A lone cysteine, set among valine and isoleucine side chains on a helix near the end of the chain, marks the site considered here. The target is an ArsR family transcriptional regulator from Bacteroidota, or possibly one domain of it.

The target sequence is: MATEKVMDDEKRVDKAAYVLKAVAHPLRIKIIQMLNDSKELNVSTIYKNLNAEQSLISHHLINMRDKGILDIRRSGKNIYYFLVDTAVAEVIDCIYKSKILA

The 93-residue minibinder starts as: NKKEEKKEKKKRKKNFKKIKKLIKKIKKDLKDVYKDWKKVFKDDPEVLDNFKEALIQFIKRMVPPIIGNYDLDEDEVDEMWDMVDDLKEELQQ

Co-folded model of the target and the binder:
């Protein structure tokens, strides 16, 4: 019973560490924040908002999708990215919210 | 009786060894994560400090459930907190 609970916590830490290592990049952090705010976005909106090259943004999006952090929804010819789980964005928000002493 | 008490004490020490192993693994994982984020935010020390504190609070939240689920004595509880508190210094390296 108690050993099983500790093993479950280990799995949660392993998953959290995997995700946090995958998103440890300035552009990925910004992409995640945008997707959390807007729920889903296409590649064009993301790279234009971030003033970044399309191929660079696409690389990050594909990589994060391959890792299960993002997924896509197709609507006709349009591809929209969204967060599989908003928990990663909530962690990122906590990191930046230390402006309590504004 | 003495035989049963010795058996239970030995079992408890074995379980605590497993818990220590888990905490060491968690600390290693968090240090690896911090290493990557330190590179990302080397010019943003306030953000990096917030991330460091978040990692420390994460491992600290694991301690009360472990104490409650495992019949640890006071020395084992103290050792557990020491291992967790050491993470803060280990991340400064």
């Amino acid at each position: 019973m108690a050993t099983e609970k500790v093993m479950d916590d280990e799995k949660r830490v392993d998953k959290a560490a995997y995700v946090l290592k995958a998103v440890a990049h300035p552009l990925r952090i910004k992409i995640i924040q945008m997707l959390n705010d807007s729920k889903e976005l296409n590649v064009s909106t993301i790279y234009k908002n971030l003033n970044a090259e399309q191929s660079l943004i696409s690389h990050h999006l594909i990589n994060m999708r391959d890792k299960g952090i993002l997924d896509i929804r197709r609507s006709g010819k349009n591809i929209y990215y969204f967060l599989v789980d908003t928990a990663v964005a909530e962690v990122i928000d906590c990191i930046y919210k230390s402006k309590i002493l504004a | 009786n003495k035989k049963e008490e010795k058996k239970e004490k030995k079992k408890r020490k074995k379980n605590f060894k497993k818990i220590k192993k888990l905490i060491k693994k968690i600390k290693k994982d968090l240090k690896d994560v911090y290493k990557d984020w330190k590179k990302v935010f080397k010019d943003d020390p306030e953000v990096l400090d917030n991330f460091k504190e978040a990692l420390i609070q994460f491992i600290k939240r694991m301690v009360p459930p472990i104490i409650g689920n495992y019949d640890l004595d006071e020395d084992e509880v103290d050792e557990m907190w020491d291992m967790v508190d050491d993470l803060k210094e280990e991340l400064q390296q």

The structures and binding outcomes are all computed, from a model's assessment of predicted interfaces, and none is measured. The site spans the target's N-terminal helix, a short loop at A24 and H25, the helix after it, and the helix bearing C94. The binder meets it mainly with its first two helices and their connecting loop. Each round makes a change to the baseline, the best design so far, and is compared with it.

The first round makes N50G in the binder's second helix, where the asparagine rests against target I95 and hydrogen bonds to its backbone. The change is predicted to boost binding and enters the baseline. Glycine only grazes target C94 and I95, but the pose shifts: binder F41 gains target A24 and P26, binder D36 reaches target K21, and contacts with target Y96 are lost. Removing the side chain may allow a better overall seating that outweighs the hydrogen bond.

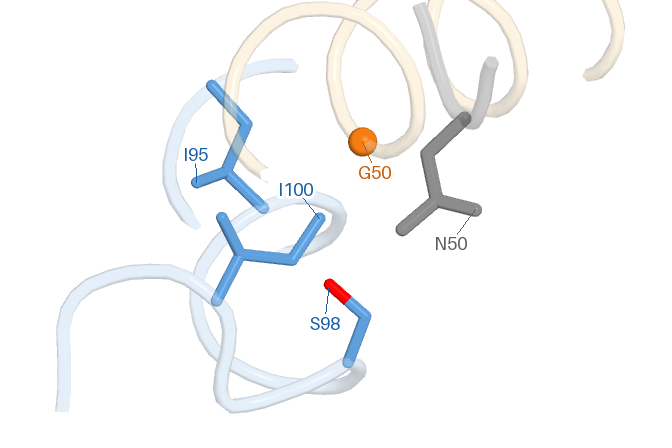
N50G near target I95, S98 and I100, with the old side chain gray, the new one orange and target residues blue. In every panel, a dashed line is a polar contact in that particular model; the description keeps to bonds found in a majority of the models.

One turn along, A54G removes a methyl group that lies against target V91 and C94. This design ranks better and becomes the baseline. The glycine hardly touches either residue, while binder F58 gains target A87. Although glycine usually weakens a helix, here it plausibly lets the two helices approach more closely.

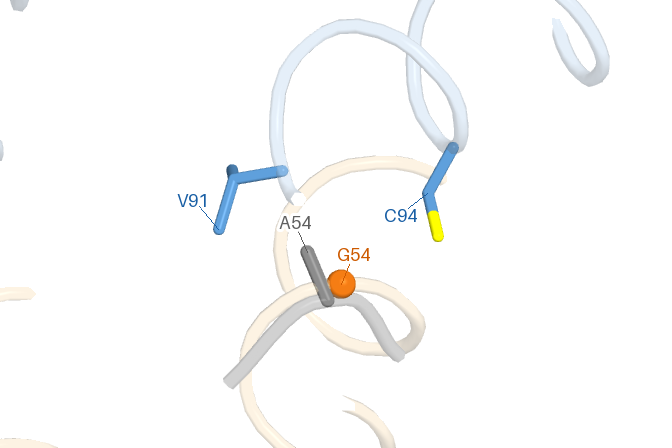
A54G beside target V91 and C94.

F41Q alters the binder's loop, where the phenylalanine contacts target A24, H25, P26 and I29. It is predicted to diminish binding sharply and is discarded. Glutamine finds no stable partner, and neighboring binder V40 loses target A24. A flexible polar chain seems a poor substitute for a ring on this largely nonpolar patch.

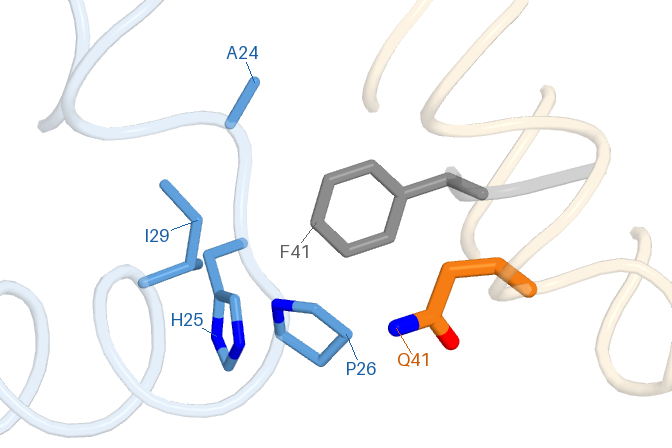
F41Q with target A24, H25, P26 and I29.

Q92A, in the binder's third helix, replaces a glutamine with no lasting target contact. The change is predicted to be neutral and is not kept. Alanine also stays clear of the target, as befits a position outside the interface.

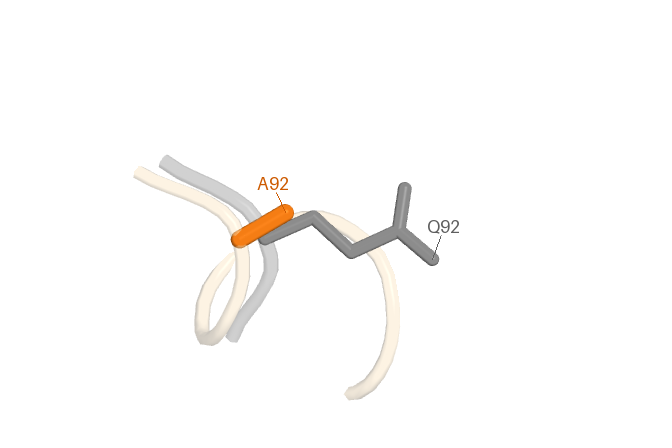
Q92A, with no target residue close enough to be drawn.

In the binder's first helix, L22N replaces a leucine that leans on target D9 and E10. The variant ranks far worse, so leucine stays. Asparagine touches target V6 instead. Although the original partners are acidic, leucine probably covers the carbon portions of their side chains, which a polar amide does less well.

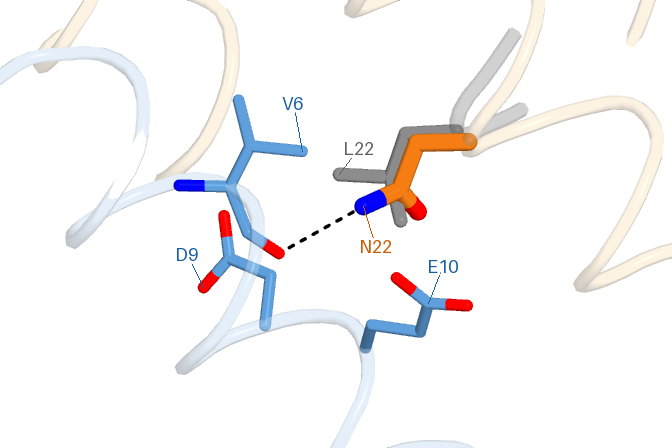
L22N near target V6, D9 and E10.

E46K reverses a charge in the binder's second helix, at a glutamate that just brushes target S98. The design ranks about the same, leaving the baseline unchanged. The lysine lies against target K99, and binder V47 gains target I29. This peripheral position appears to accept either charge.

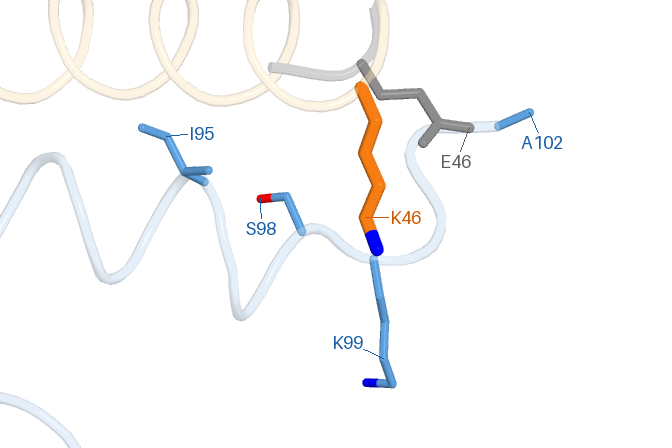
E46K near target I95, S98, K99 and A102.

G54Q places a long side chain where the binder's glycine skims target V91 and C94. It is predicted to be deleterious and is dropped. Glutamine does contact C94, but binder F51 loses target V91, F58 loses target A87, and R61 loses its salt bridge to target E90. Since glycine outranks both alanine and glutamine, a side chain here likely props the helices apart.

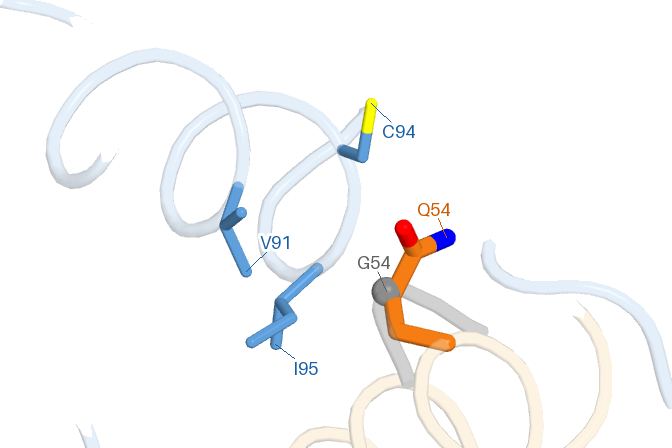
G54Q facing target V91, C94 and I95.

F51Y adds a hydroxyl to a ring in the binder's second helix that sits against target V91 and I95. The resulting design is predicted to bind much worse and is set aside. Tyrosine keeps I95 but exchanges V91 for target I29. These hydrophobic surroundings probably offer the hydroxyl nothing to compensate for its loss of water.

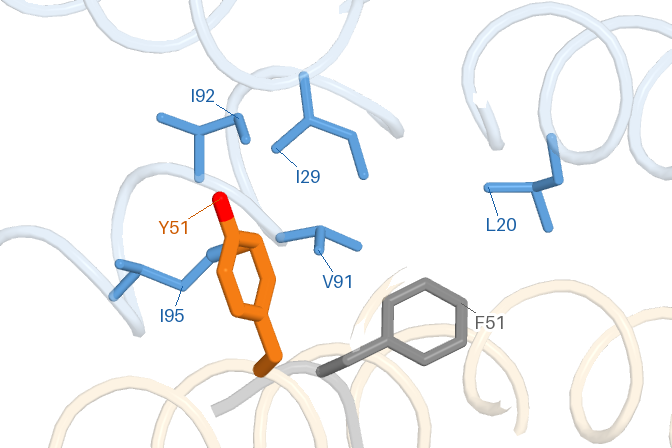
F51Y among target L20, I29, V91, I92 and I95.

D73S changes a binder loop residue that has no consistent contact with the target. Predicted binding is essentially unaltered, and the baseline stands. Serine likewise makes no contact, so the charge here seems to matter little.

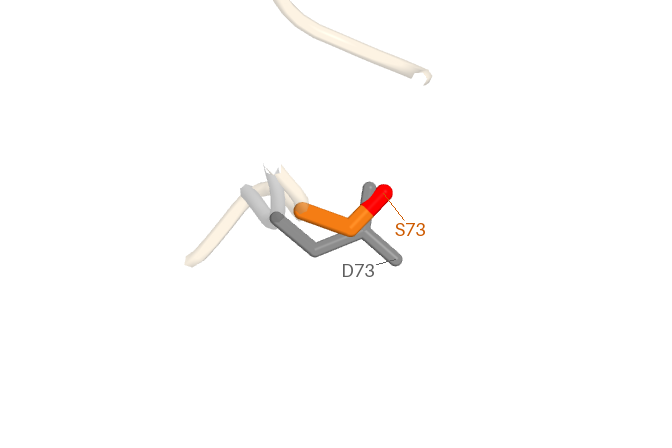
D73S with the old binder laid onto the new pose and no target residue close enough to be drawn.

V33G removes a side chain from the binder's first helix that nestles against target A17, L20 and K21. The change is predicted to destabilize the complex severely, and valine is retained. Glycine holds none of these contacts, and binder F41 also loses target A24. Unlike the residues trimmed at positions 50 and 54, this valine appears to fill space that needs filling, and glycine may also loosen the helix.

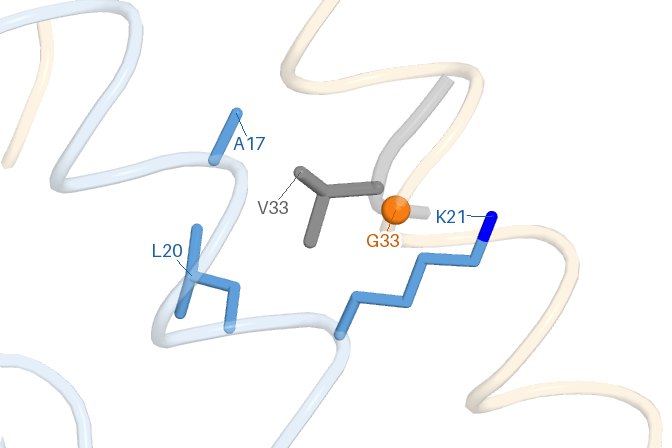
V33G opposite target A17, L20 and K21.

Earlier in the same helix, K18L replaces a lysine that hydrogen bonds to target T3. The change is predicted to be beneficial and is carried forward. Leucine makes only glancing contact with target A2, T3 and V6. It may suit this fairly nonpolar surface or steady the binder's helix, but the contacts alone do not explain the gain.

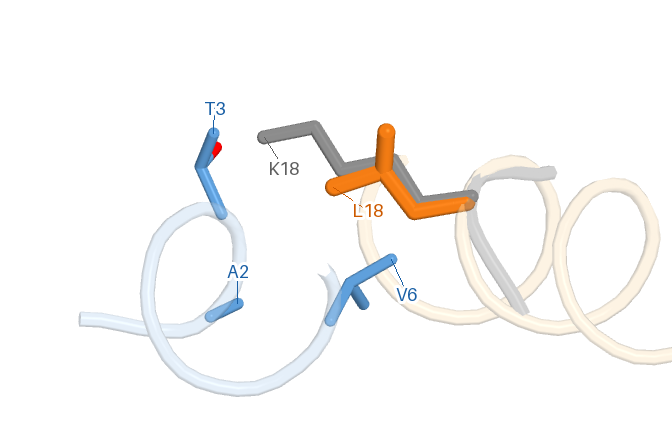
K18L near target A2, T3 and V6.

W37F shrinks a tryptophan in the binder's first helix that hydrogen bonds to the backbone of target L20 and contacts target V23, A24, I29, I92 and I95. It ranks far below the baseline and is rejected. Phenylalanine retains only A24 and I29. The smaller ring lacks both the indole NH and the reach to the helix bearing C94, and either loss could contribute.

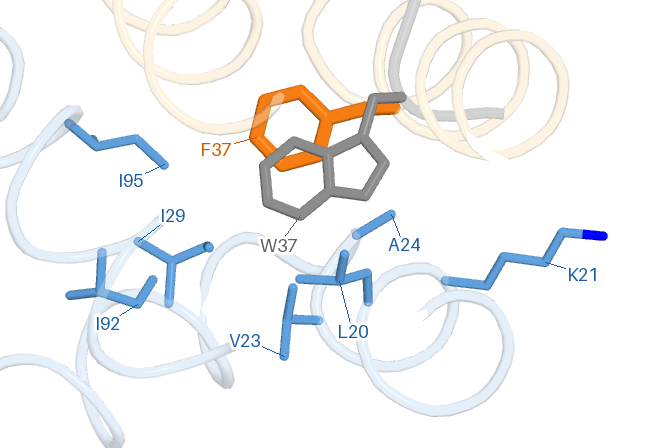
W37F among target L20, K21, V23, A24, I29, I92 and I95.

K25R exchanges one positive residue for another in the binder's first helix, where lysine lies along target E10 and forms a salt bridge with target D14. The variant is predicted to bind worse, so lysine remains. Arginine pairs with both acids, yet binder W37 loses target I92. The bulkier group may disturb the seating of the helix, and an added salt bridge is no guarantee of improvement.

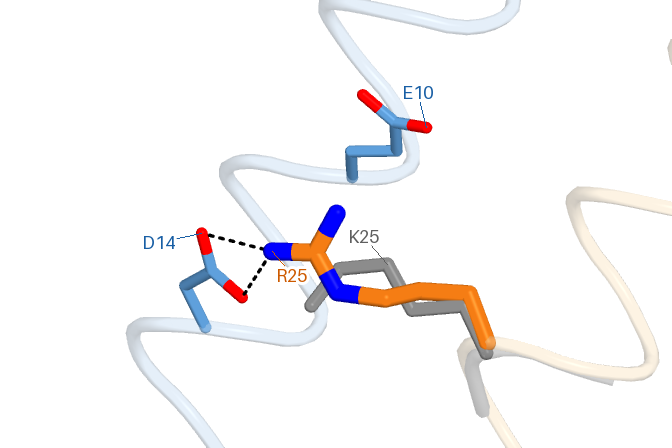
K25R with target E10 and D14.

F41M revisits the binder's loop phenylalanine, which covers target A24, H25, P26 and I29. This change is predicted to be strongly deleterious and is not adopted. Methionine keeps only P26, while binder W37 and V47 lose target I92 and I95, respectively. Together with the glutamine variant, this suggests that the patch needs a broad, rigid ring rather than hydrophobicity alone.

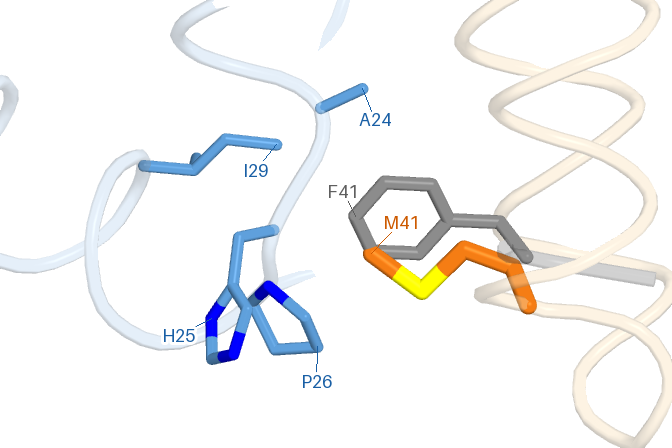
F41M with target A24, H25, P26 and I29.

E53N, in the binder's second helix, replaces a glutamate without a persistent target contact. The design ranks worse and is discarded. Asparagine has no partner either, though binder W37 loses target I92. The local contacts offer no explanation, but asparagine's lower helix propensity is a possible cause.

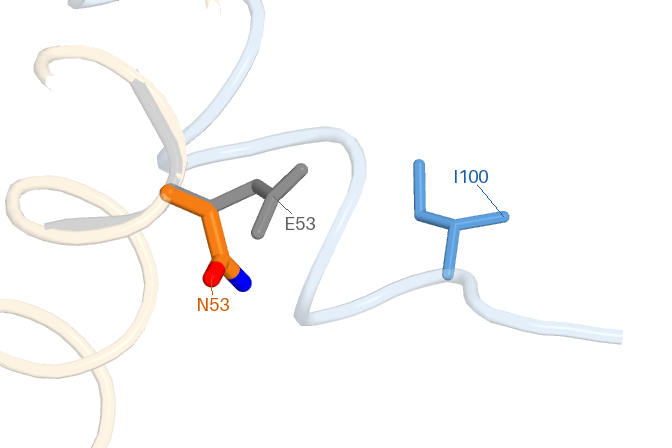
E53N near target I100.

V47I lengthens a valine in the binder's second helix that touches target I29 and I95. No appreciable difference in binding is predicted, and the baseline keeps valine. Isoleucine meets the same residues, suggesting room for an extra carbon but no reward for it.

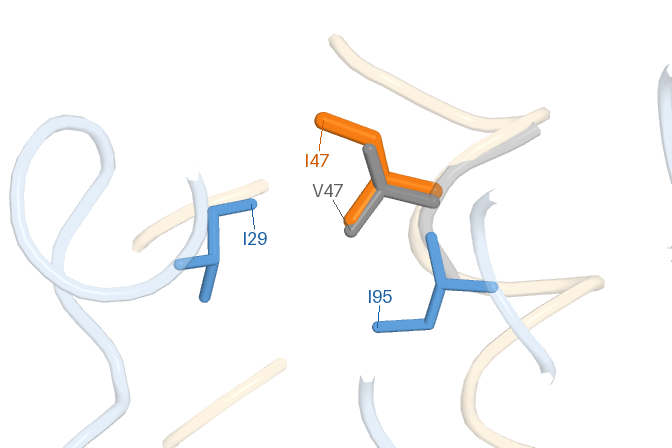
V47I against target I29 and I95.

F51Y is now made on the baseline containing L18, in which the binder's phenylalanine contacts target L20, V91 and I95. It is again predicted to destabilize the complex greatly and is rejected. Tyrosine holds only I95, while binder W37 loses target I92 and V47 loses I95. The agreement between backgrounds supports the inference that a hydroxyl fits this nonpolar cluster poorly.

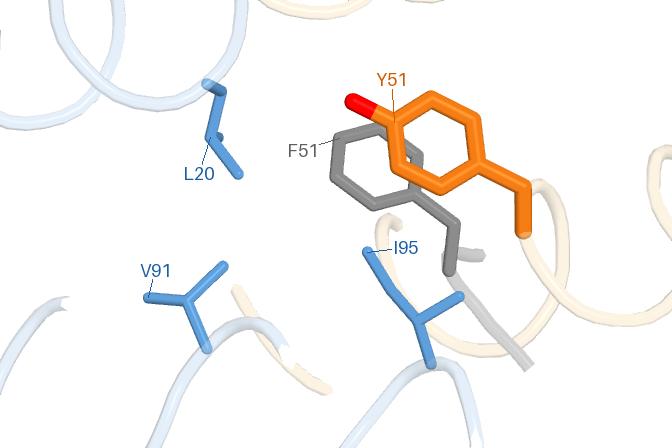
F51Y beside target L20, V91 and I95.

The best design overall carries K18L+N50G+A54G. It ranks far better than the start, and its interface is predicted with confidence.

Its sequence is: NKKEEKKEKKKRKKNFKLIKKLIKKIKKDLKDVYKDWKKVFKDDPEVLDGFKEGLIQFIKRMVPPIIGNYDLDEDEVDEMWDMVDDLKEELQQ

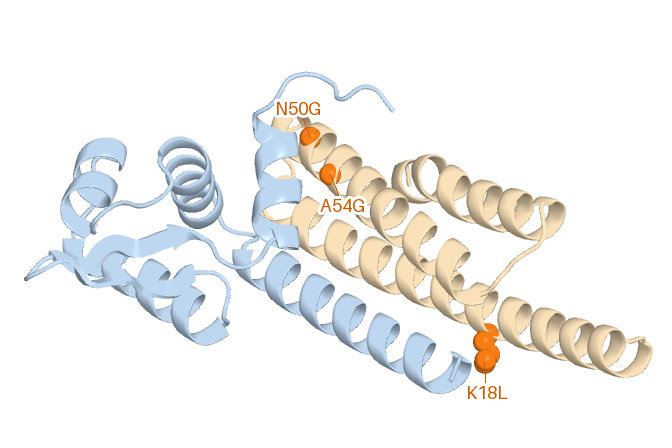
The final complex, with the target pale blue, the binder pale orange and side chains that differ from the start as orange spheres.

For this target, the predictions favor a closely fitted hydrophobic core. Binder W37 bridges the target's helices and donates a hydrogen bond to the L20 backbone, F41 lays a ring across target A24 to I29, and F51 meets target L20, V91 and I95. Binder V33 supplies compact bulk against target A17, L20 and K21, while position 47 accepts valine or isoleucine. Facing target C94 and I95, glycine is preferred at binder positions 50 and 54, apparently to permit close approach. Along the target's N-terminal helix, the favored binder residues are leucine at 18 and 22 and lysine at 25, opposite target D14. Binder F58, R61, M62 and Y70 extend the modelled interface, but their importance is untested.

The predictions disfavor a smaller ring at binder position 37, flexible chains at 41, a hydroxyl at 51, glycine at 33, added bulk at 54, arginine at 25, and asparagine at 22 or 53. Positions 46, 73 and 92 tolerate the changes tried without predicted benefit.